The target was an RNA polymerase sigma-70 ECF-like HTH domain-containing protein.

Target sequence: MLFLESSGFRPTAFLPLWRMNSPPTKIIHKCIKNDRKAQSELYQHCFAYLLAICFRYKRNREDAVALLNEGFLKVLLNLKDYDEERDFFSWIATIMVNSAIDDFRKNKNYQQQTDFKEADEDFEEIELGKGLASVMDELSLNDVKELIFKLPENERLVFSLYEFEGYKHHEIAEKLNCSERSSKRYLASAKEILKGKLISMSNLKRVV

Starting minibinder sequence: MTKEELEEGLKELTEDYIRLRKKYVERAKSEDGDNSFLQNFLIALYDDFYLDLRAKILKKIKEKEQ

This is the structural model for those sequences.
């Protein structure tokens, strides 16, 4: 019964962390001893869960599976340090997210950029709001995924860590080796870019 | 726009926001796994967008009081 209620996650801690059966302690110990059959069983047990996490950071299945496989190797290497009092799936999720950050750092020369001009008319807020409501009413999950994957990589990473993983800005700053100010700026930039794309979809931009 | 037009527009935006937010919350409850994450993202985006628009509109209403 505990006092982790104020853990700093977003309200309700995004209970999408699916509660799955933790692997038996025996399987974990065999994996630590490099038992290949046990490692394969653990991989299969975790695959769907880890793939879902990887899709937050990779657009297509091939890249998501590649990220998953790199991260799973890190899970195996760190199993000897796993605290069995900690929820296993929360623990491997942390490793996978950190692996996604490491992958981002290796590929930091990736360039993706989208700029949007801000509306400046007095009526724009009311009309933007009405158009946004219409777009939001019709948006599919695939549309949302496409918008997120078109974000520049820094913006996408910070947005995912903040909104999906529930990290606070000081935690993101530590993970990315940047300032809290930078983390806040990337999040704000991500939201502005998404706002601009939704406005474009709403056809509420002034023609005149 | 007049102050009254801005106030009526904000009222309408707020009604849409409440209705659509409720719709997305219900979708998030009916979804599982990754789709629930995406619905919660959409809720968070809409909340931020609405609050930003509300703040800007309220500022303009205040400017028209004088």
């Amino acid at each position: 019964m505990l006092f982790l209620e104020s853990s700093g996650f977003r309200p309700t801690a995004f209970l999408p962390l699916w509660r799955m059966n933790s692997p038996p302690t025996k399987i974990i110990h065999k994996c630590i001893k490099n038992d290949r059959k046990a490692q394969s069983e653990l991989y299969q047990h975790c695959f769907a869960y880890l793939l879902a996490i990887c899709f937050r950071y990779k657009r297509n299945r091939e890249d998501a599976v590649a990220l998953l496989n790199e991260g799973f190797l890190k899970v195996l290497l760190n199993l000897k340090d796993y605290d069995e009092e900690r929820d296993f799936f929360s623990w491997i999720a942390t490793i996978m997210v950190n692996s996604a950050i490491d992958d981002f750092r290796k590929n930091k020369n990736y360039q993706q950029q989208t700029d949007f001009k801000e509306a400046d008319e007095d009526f724009e807020e009311i009309e933007l709001g009405k158009g946004l409501a219409s777009v939001m009413d019709e948006l599919s999950l695939n549309d949302v995924k496409e918008l997120i994957f078109k974000l520049p990589e820094n913006e996408r990473l910070v947005f995912s860590l903040y909104e999906f993983e529930g990290y606070k800005h000081h935690e993101i700053a530590e993970k990315l080796n940047c300032s809290e100010r930078s983390s806040k700026r990337y999040l704000a930039s991500a939201k502005e870019i998404l706002k601009g794309k939704l406005i474009s979809m709403s056809n509420l931009k002034r023609v005149v | 726009m007049t102050k009254e037009e801005l106030e009526e527009g904000l009222k309408e935006l707020t009604e849409d926001y409440i209705r659509l937010r409720k719709k997305y919350v219900e979708r998030a409850k009916s979804e599982d796994g990754d789709n629930s994450f995406l619905q919660n993202f959409l809720i968070a985006l809409y909340d931020d967008f609405y609050l930003d628009l509300r703040a800007k509109i309220l500022k303009k209403i205040k400017e028209k009081e004088q």

Every structure and binding outcome here was computed rather than measured.

## Mutant 1: positions 20 and 24

With Leu20 to Gly and Tyr24 to Phe, the binder ended up with weaker predicted binding than the start. In its first helix, Leu20 had rested against target Ala133 and Asp137, while Tyr24 had touched target Met136 and hydrogen-bonded to its backbone. The mutant could not be placed reliably. Losing the leucine side chain, losing the hydroxyl, or loosening the helix with glycine could each have contributed.

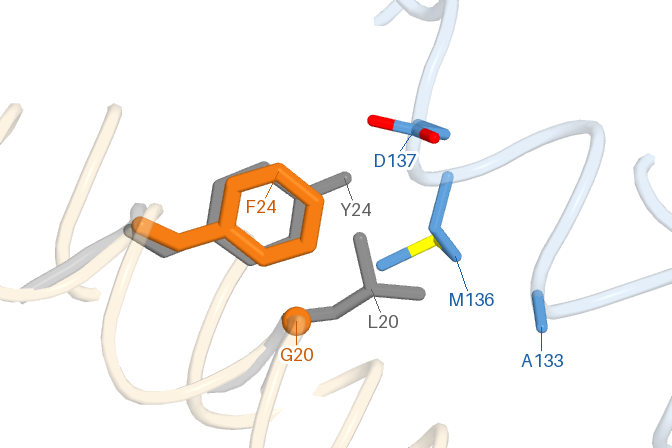
Leu20 to Gly and Tyr24 to Phe are overlaid on the earlier pose, with old side chains gray, new ones orange, and target Ala133, Met136 and Asp137 blue. Throughout, dashed lines are the polar contacts of just the one model drawn; the text counts only contacts that most of the models share.

## Mutant 2: position 41

After Phe41 to Met, predicted affinity was about level with the running best, which remained the starting design. Phe41, in the binder's second helix, had lain against target Val144, Ile148, Phe159 and Leu194. Methionine reached Ile148, Phe159 and Phe164, suggesting that a flexible hydrophobic chain could stand in for the ring.

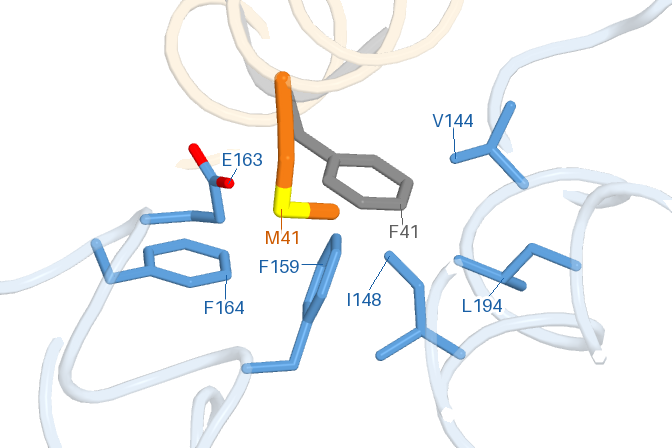
Phe41 to Met is shown among target Val144, Ile148, Phe159, Phe164 and Leu194.

## Mutant 3: positions 16 and 38

Asp16 to Ile with Leu38 to Asp: modelled binding deteriorated, and the pair was dropped. Asp16 had touched target Ala133, and Leu38 had sat among target Leu141, Lys145 and Phe164. No dependable pose emerged. A carboxylate in that largely greasy patch was a plausible cause, although neither replacement was tested alone.

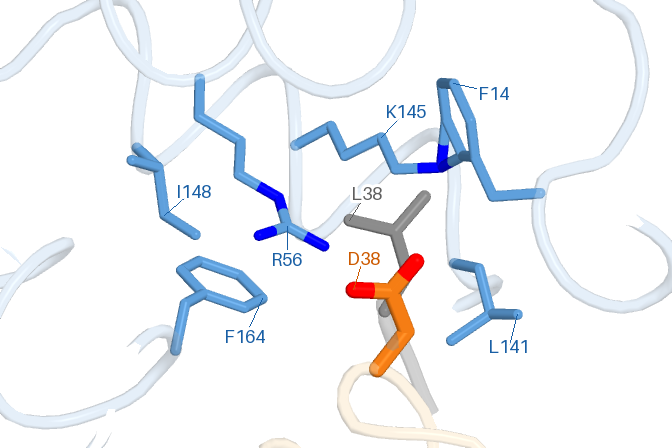
Leu38 to Asp is shown near target Leu141, Lys145 and Phe164.

## Mutant 4: position 45

With Leu45 to Asp included, the binder was expected to underperform the running best, so leucine stayed. It had contacted target Leu194 and Leu198, whereas the mutant's placement was uncertain. Those leucines would offer aspartate little compensation for shedding its water.

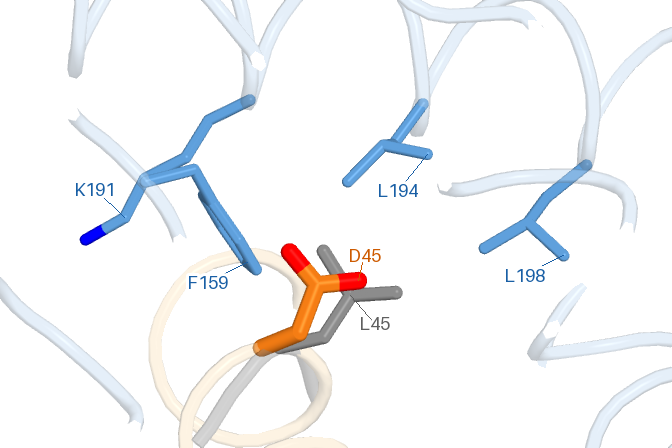
Leu45 to Asp is overlaid on the earlier pose beside target Leu194 and Leu198.

## Mutant 5: positions 45 and 56

As for Leu45 to Tyr and Lys56 to Tyr, predicted binding ended up worse, and the start remained the running best. Leu45 had faced those same target leucines and Lys56 had leaned on target Glu125, but the new contacts could not be assigned with confidence. Tyrosine may have been too bulky or polar at 45, though the lost lysine could also have mattered.

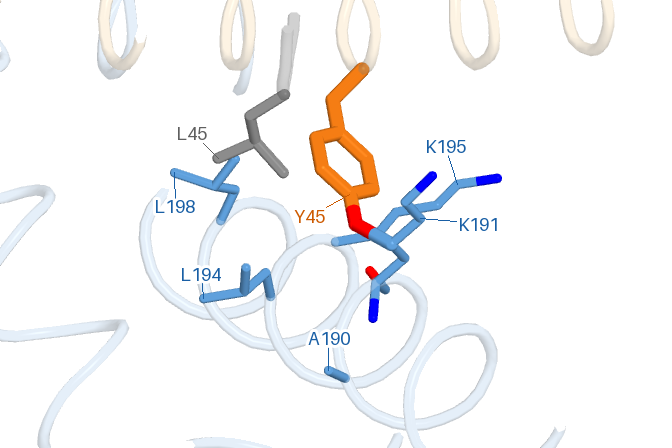
Leu45 to Tyr is shown with target Lys191, Leu194, Lys195 and Leu198.

## Mutant 6: position 36

After Ser36 to Phe, the binder showed a large gain in predicted affinity and became the running best. Serine had made no lasting contact, whereas the ring met target Phe9, presumably burying more nonpolar surface.

Nearby, binder Asp34 picked up target Phe164, and binder Phe41 added target Glu163 and Lys191. Binder Leu38 and Leu45 let go of target Leu141 and Leu198, respectively. The benefit may therefore have come partly from this rearrangement.

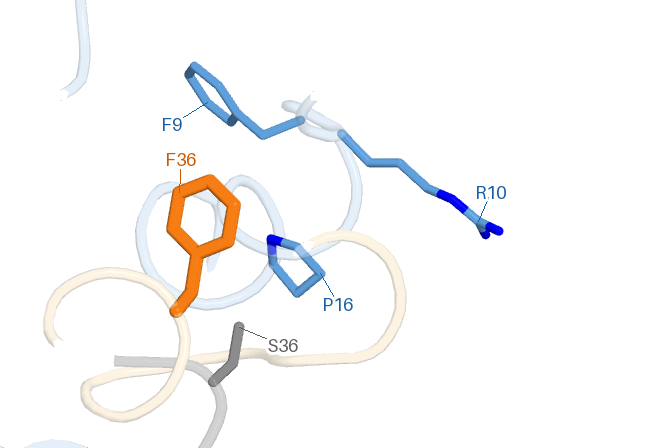
Ser36 to Phe is shown beside target Phe9, Arg10 and Pro16.

## Mutant 7: positions 20, 56 and 60

Leu20 to Val, Lys56 to Met and Lys60 to Thr: computed binding fell below the running best, and the set was discarded. Valine traded target Ala133 for Met136 while keeping Asp137, and methionine stayed against target Glu125. Threonine touched target Asp122 but gave up Lys60's salt bridge to Glu125.

Removing lysines beside this acidic stretch may have outweighed a new bridge from binder Asp52 to target Lys195. The pose also shifted, further obscuring the cause.

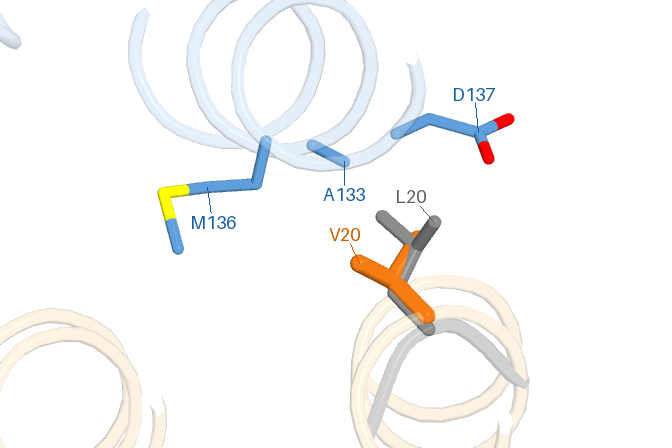
Leu20 to Val is shown near target Ala133, Met136 and Asp137, with the old binder superposed on the new pose.

## Mutant 8: position 13

With Leu13 to Met in place, the binder was predicted to track the running best closely, and leucine was retained. Leucine had touched target Ile126, Gly129 and Lys130, while methionine kept only Gly129. The lost contacts apparently counted for little.

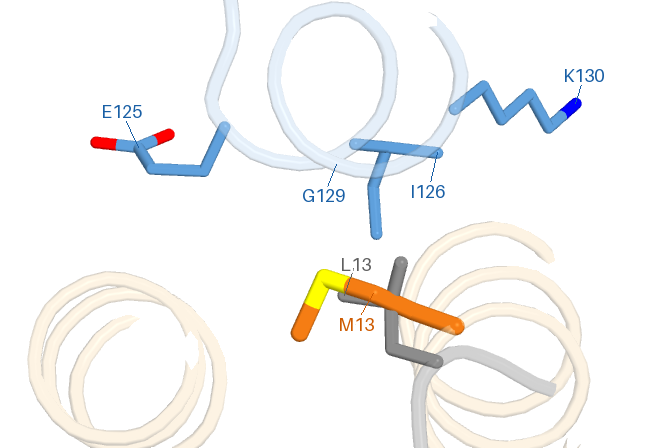
Leu13 to Met is shown against target Ile126, Gly129 and Lys130.

## Mutant 9: positions 29 and 41

As for Lys29 to Asp and Phe41 to Ile, modelled binding came out worse, and neither was kept. Position 29 had no persistent target partner either way. Phe41 had spanned target Phe159, Glu163, Lys191 and Leu194; in a shifted pose, isoleucine met Ile148, Phe159 and Phe164.

Methionine had made those same contacts without penalty in an earlier background, so contacts alone did not explain the loss. Isoleucine's branched shape or the charge reversal at 29 might have been responsible.

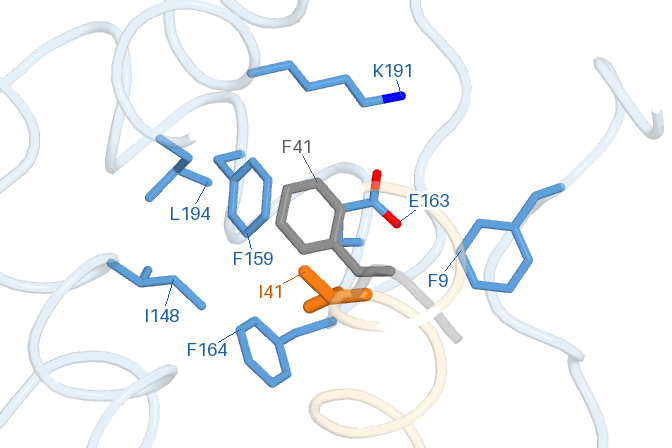
Phe41 to Ile is shown among target Ile148, Phe159, Glu163, Phe164, Lys191 and Leu194.

## Mutant 10: position 44

After Ala44 to Arg, predicted affinity rose, giving a new running best. Alanine had touched target Leu2, whereas the long, positive arginine formed a salt bridge with target Glu163, the likeliest source of the gain. Binder Leu38 also picked up target Leu141 and Val144, while binder Leu42 lost target Met136.

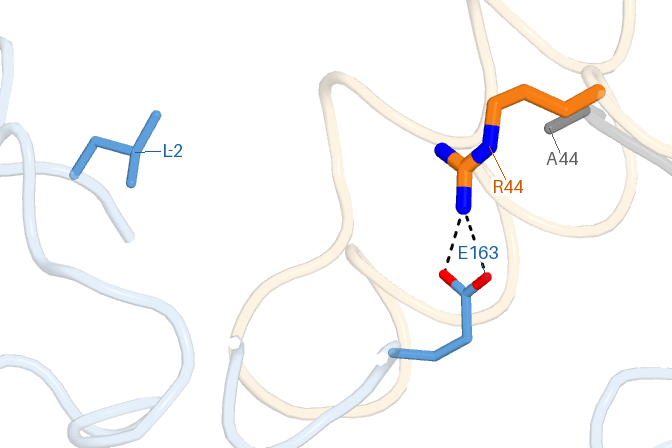
Ala44 to Arg is shown with target Leu2 and Glu163.

## Mutant 11: positions 48 and 49

Asp48 to Glu with Phe49 to Met: computed binding improved, and both were carried forward. Aspartate had only grazed target Lys191 and Lys195; glutamate, a methylene longer, formed salt bridges with them. Methionine preserved the ring's contacts with target Leu132, Lys195 and Ile199 and added Leu198. Longer reach, more adaptable packing or both could have helped.

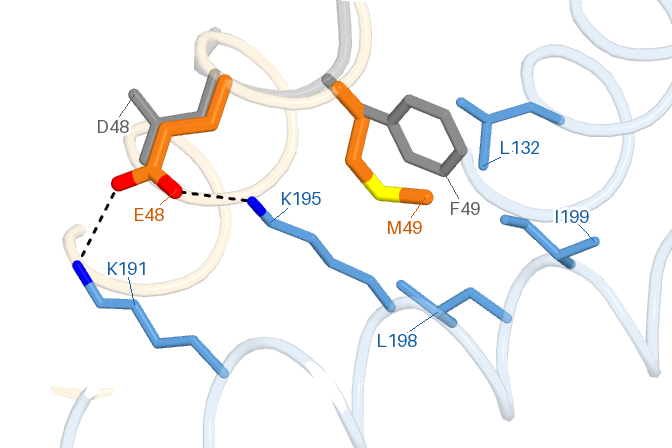
Asp48 to Glu and Phe49 to Met are shown with target Leu132, Lys191, Lys195, Leu198 and Ile199.

## Mutant 12: position 12

With Glu12 to Arg included, the binder was expected to roughly match the running best, which stayed unchanged. Glutamate had merely brushed target Lys130, and arginine found no stable partner. Binder Leu13 also lost Lys130, again suggesting a forgiving edge of the interface.

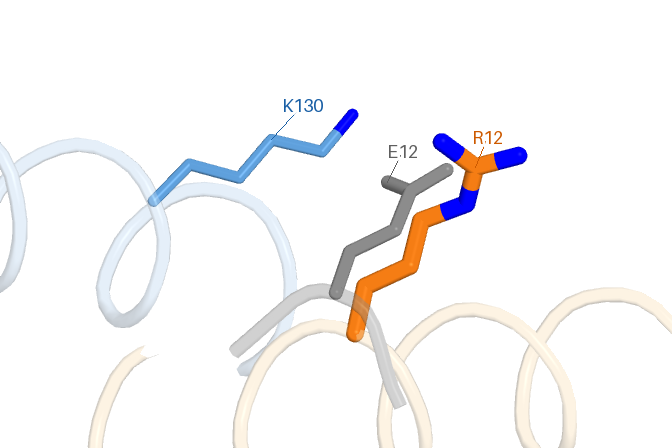
Glu12 to Arg is shown near target Lys130.

## Mutant 13: positions 6 and 49

As for Leu6 to Glu and Met49 to Arg, predicted binding ended up far worse, and the pair was rejected. Leu6 had scarcely reached target Ile126, but Met49 had nestled among target Leu132, Lys195, Leu198 and Ile199. A positive charge in that hydrophobic, lysine-flanked site seemed the larger liability, though the replacements were not separated and no trustworthy pose was obtained.

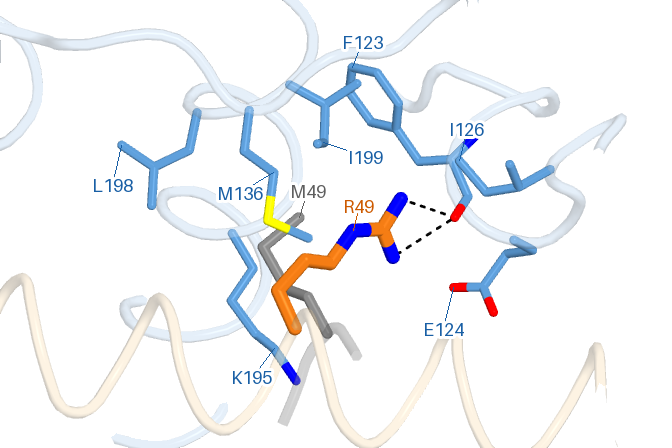
Met49 to Arg is shown with target Met136, Lys195, Leu198 and Ile199.

## Mutant 14: position 41

After Phe41 to Glu, the binder showed a large loss in predicted affinity, so phenylalanine stayed. Glutamate still touched target Phe159 and Glu163 but lost Lys191 and Leu194, and its charge lay close to that of Glu163. Binder Leu38 also parted from target Leu141 and Val144. Repulsion and poorer hydrophobic burial probably explained why glutamate was so costly where methionine had been tolerated.

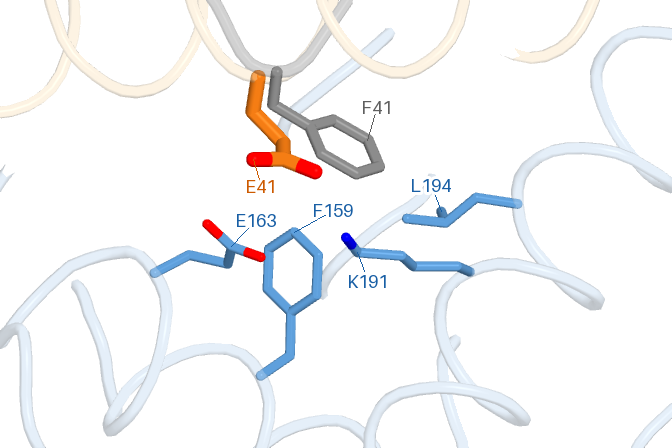
Phe41 to Glu is shown among target Phe159, Glu163, Lys191 and Leu194.

## Mutant 15: positions 20, 36 and 37

Leu20 to Val, Phe36 to Ser and Phe37 to Arg: modelled binding improved over the running best, and all were kept. Arginine maintained Phe37's contact with target Phe164 and added a hydrogen bond to its backbone. Valine again exchanged target Ala133 for Met136, while binder Lys23 lost its hydrogen bond to the backbone of target Asp137.

Despite its earlier benefit, Phe36 by then had no consistent target contact, nor did the serine replacing it, which may have made the reversal affordable. Arg37 was an attractive explanation for the gain but was never isolated, and Val20 had appeared in both a losing and a winning mutant.

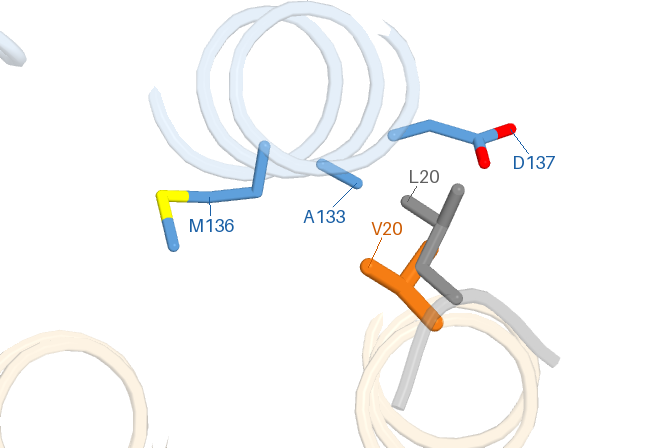
Leu20 to Val is shown beside target Ala133, Met136 and Asp137.

## What the predictions favored

Mutant 15 was the best overall, with far better predicted binding than the start. It carried Leu20 to Val, Phe37 to Arg, Ala44 to Arg, Asp48 to Glu and Phe49 to Met.

Final sequence: MTKEELEEGLKELTEDYIRVRKKYVERAKSEDGDNSRLQNFLIRLYDEMYLDLRAKILKKIKEKEQ

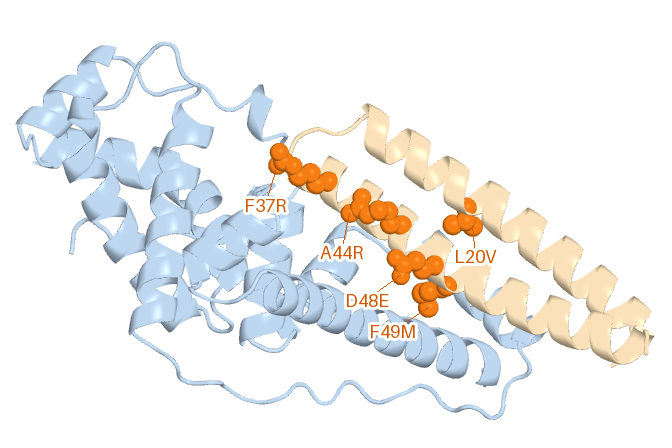
The final complex is shown with the target pale blue, the binder pale orange, and side chains differing from the start as orange spheres.

The predictions favored a hydrophobic face on the binder's second helix: leucine at 38 against target Leu141, Val144 and Phe164, phenylalanine or methionine at 41 against Phe159, leucine at 45, and methionine at 49 against Leu132, Leu198 and Ile199. On the first helix, they favored an aliphatic residue at 20 together with tyrosine at 24, beside target Met136.

Around that core, they favored long, complementary polar side chains: binder Arg44 for target Glu163, Glu48 for Lys191 and Lys195, and Arg37 for the Phe164 backbone. The best design also retained salt bridges from binder Arg19 and Lys23 to target Asp137, and from binder Lys60 to target Glu125.

Binder positions 12 and 13 tolerated the replacements tried. The predictions argued chiefly against charge in the hydrophobic face, most directly acids at 41 and 45 and, from combined replacements only, aspartate at 38 and arginine at 49.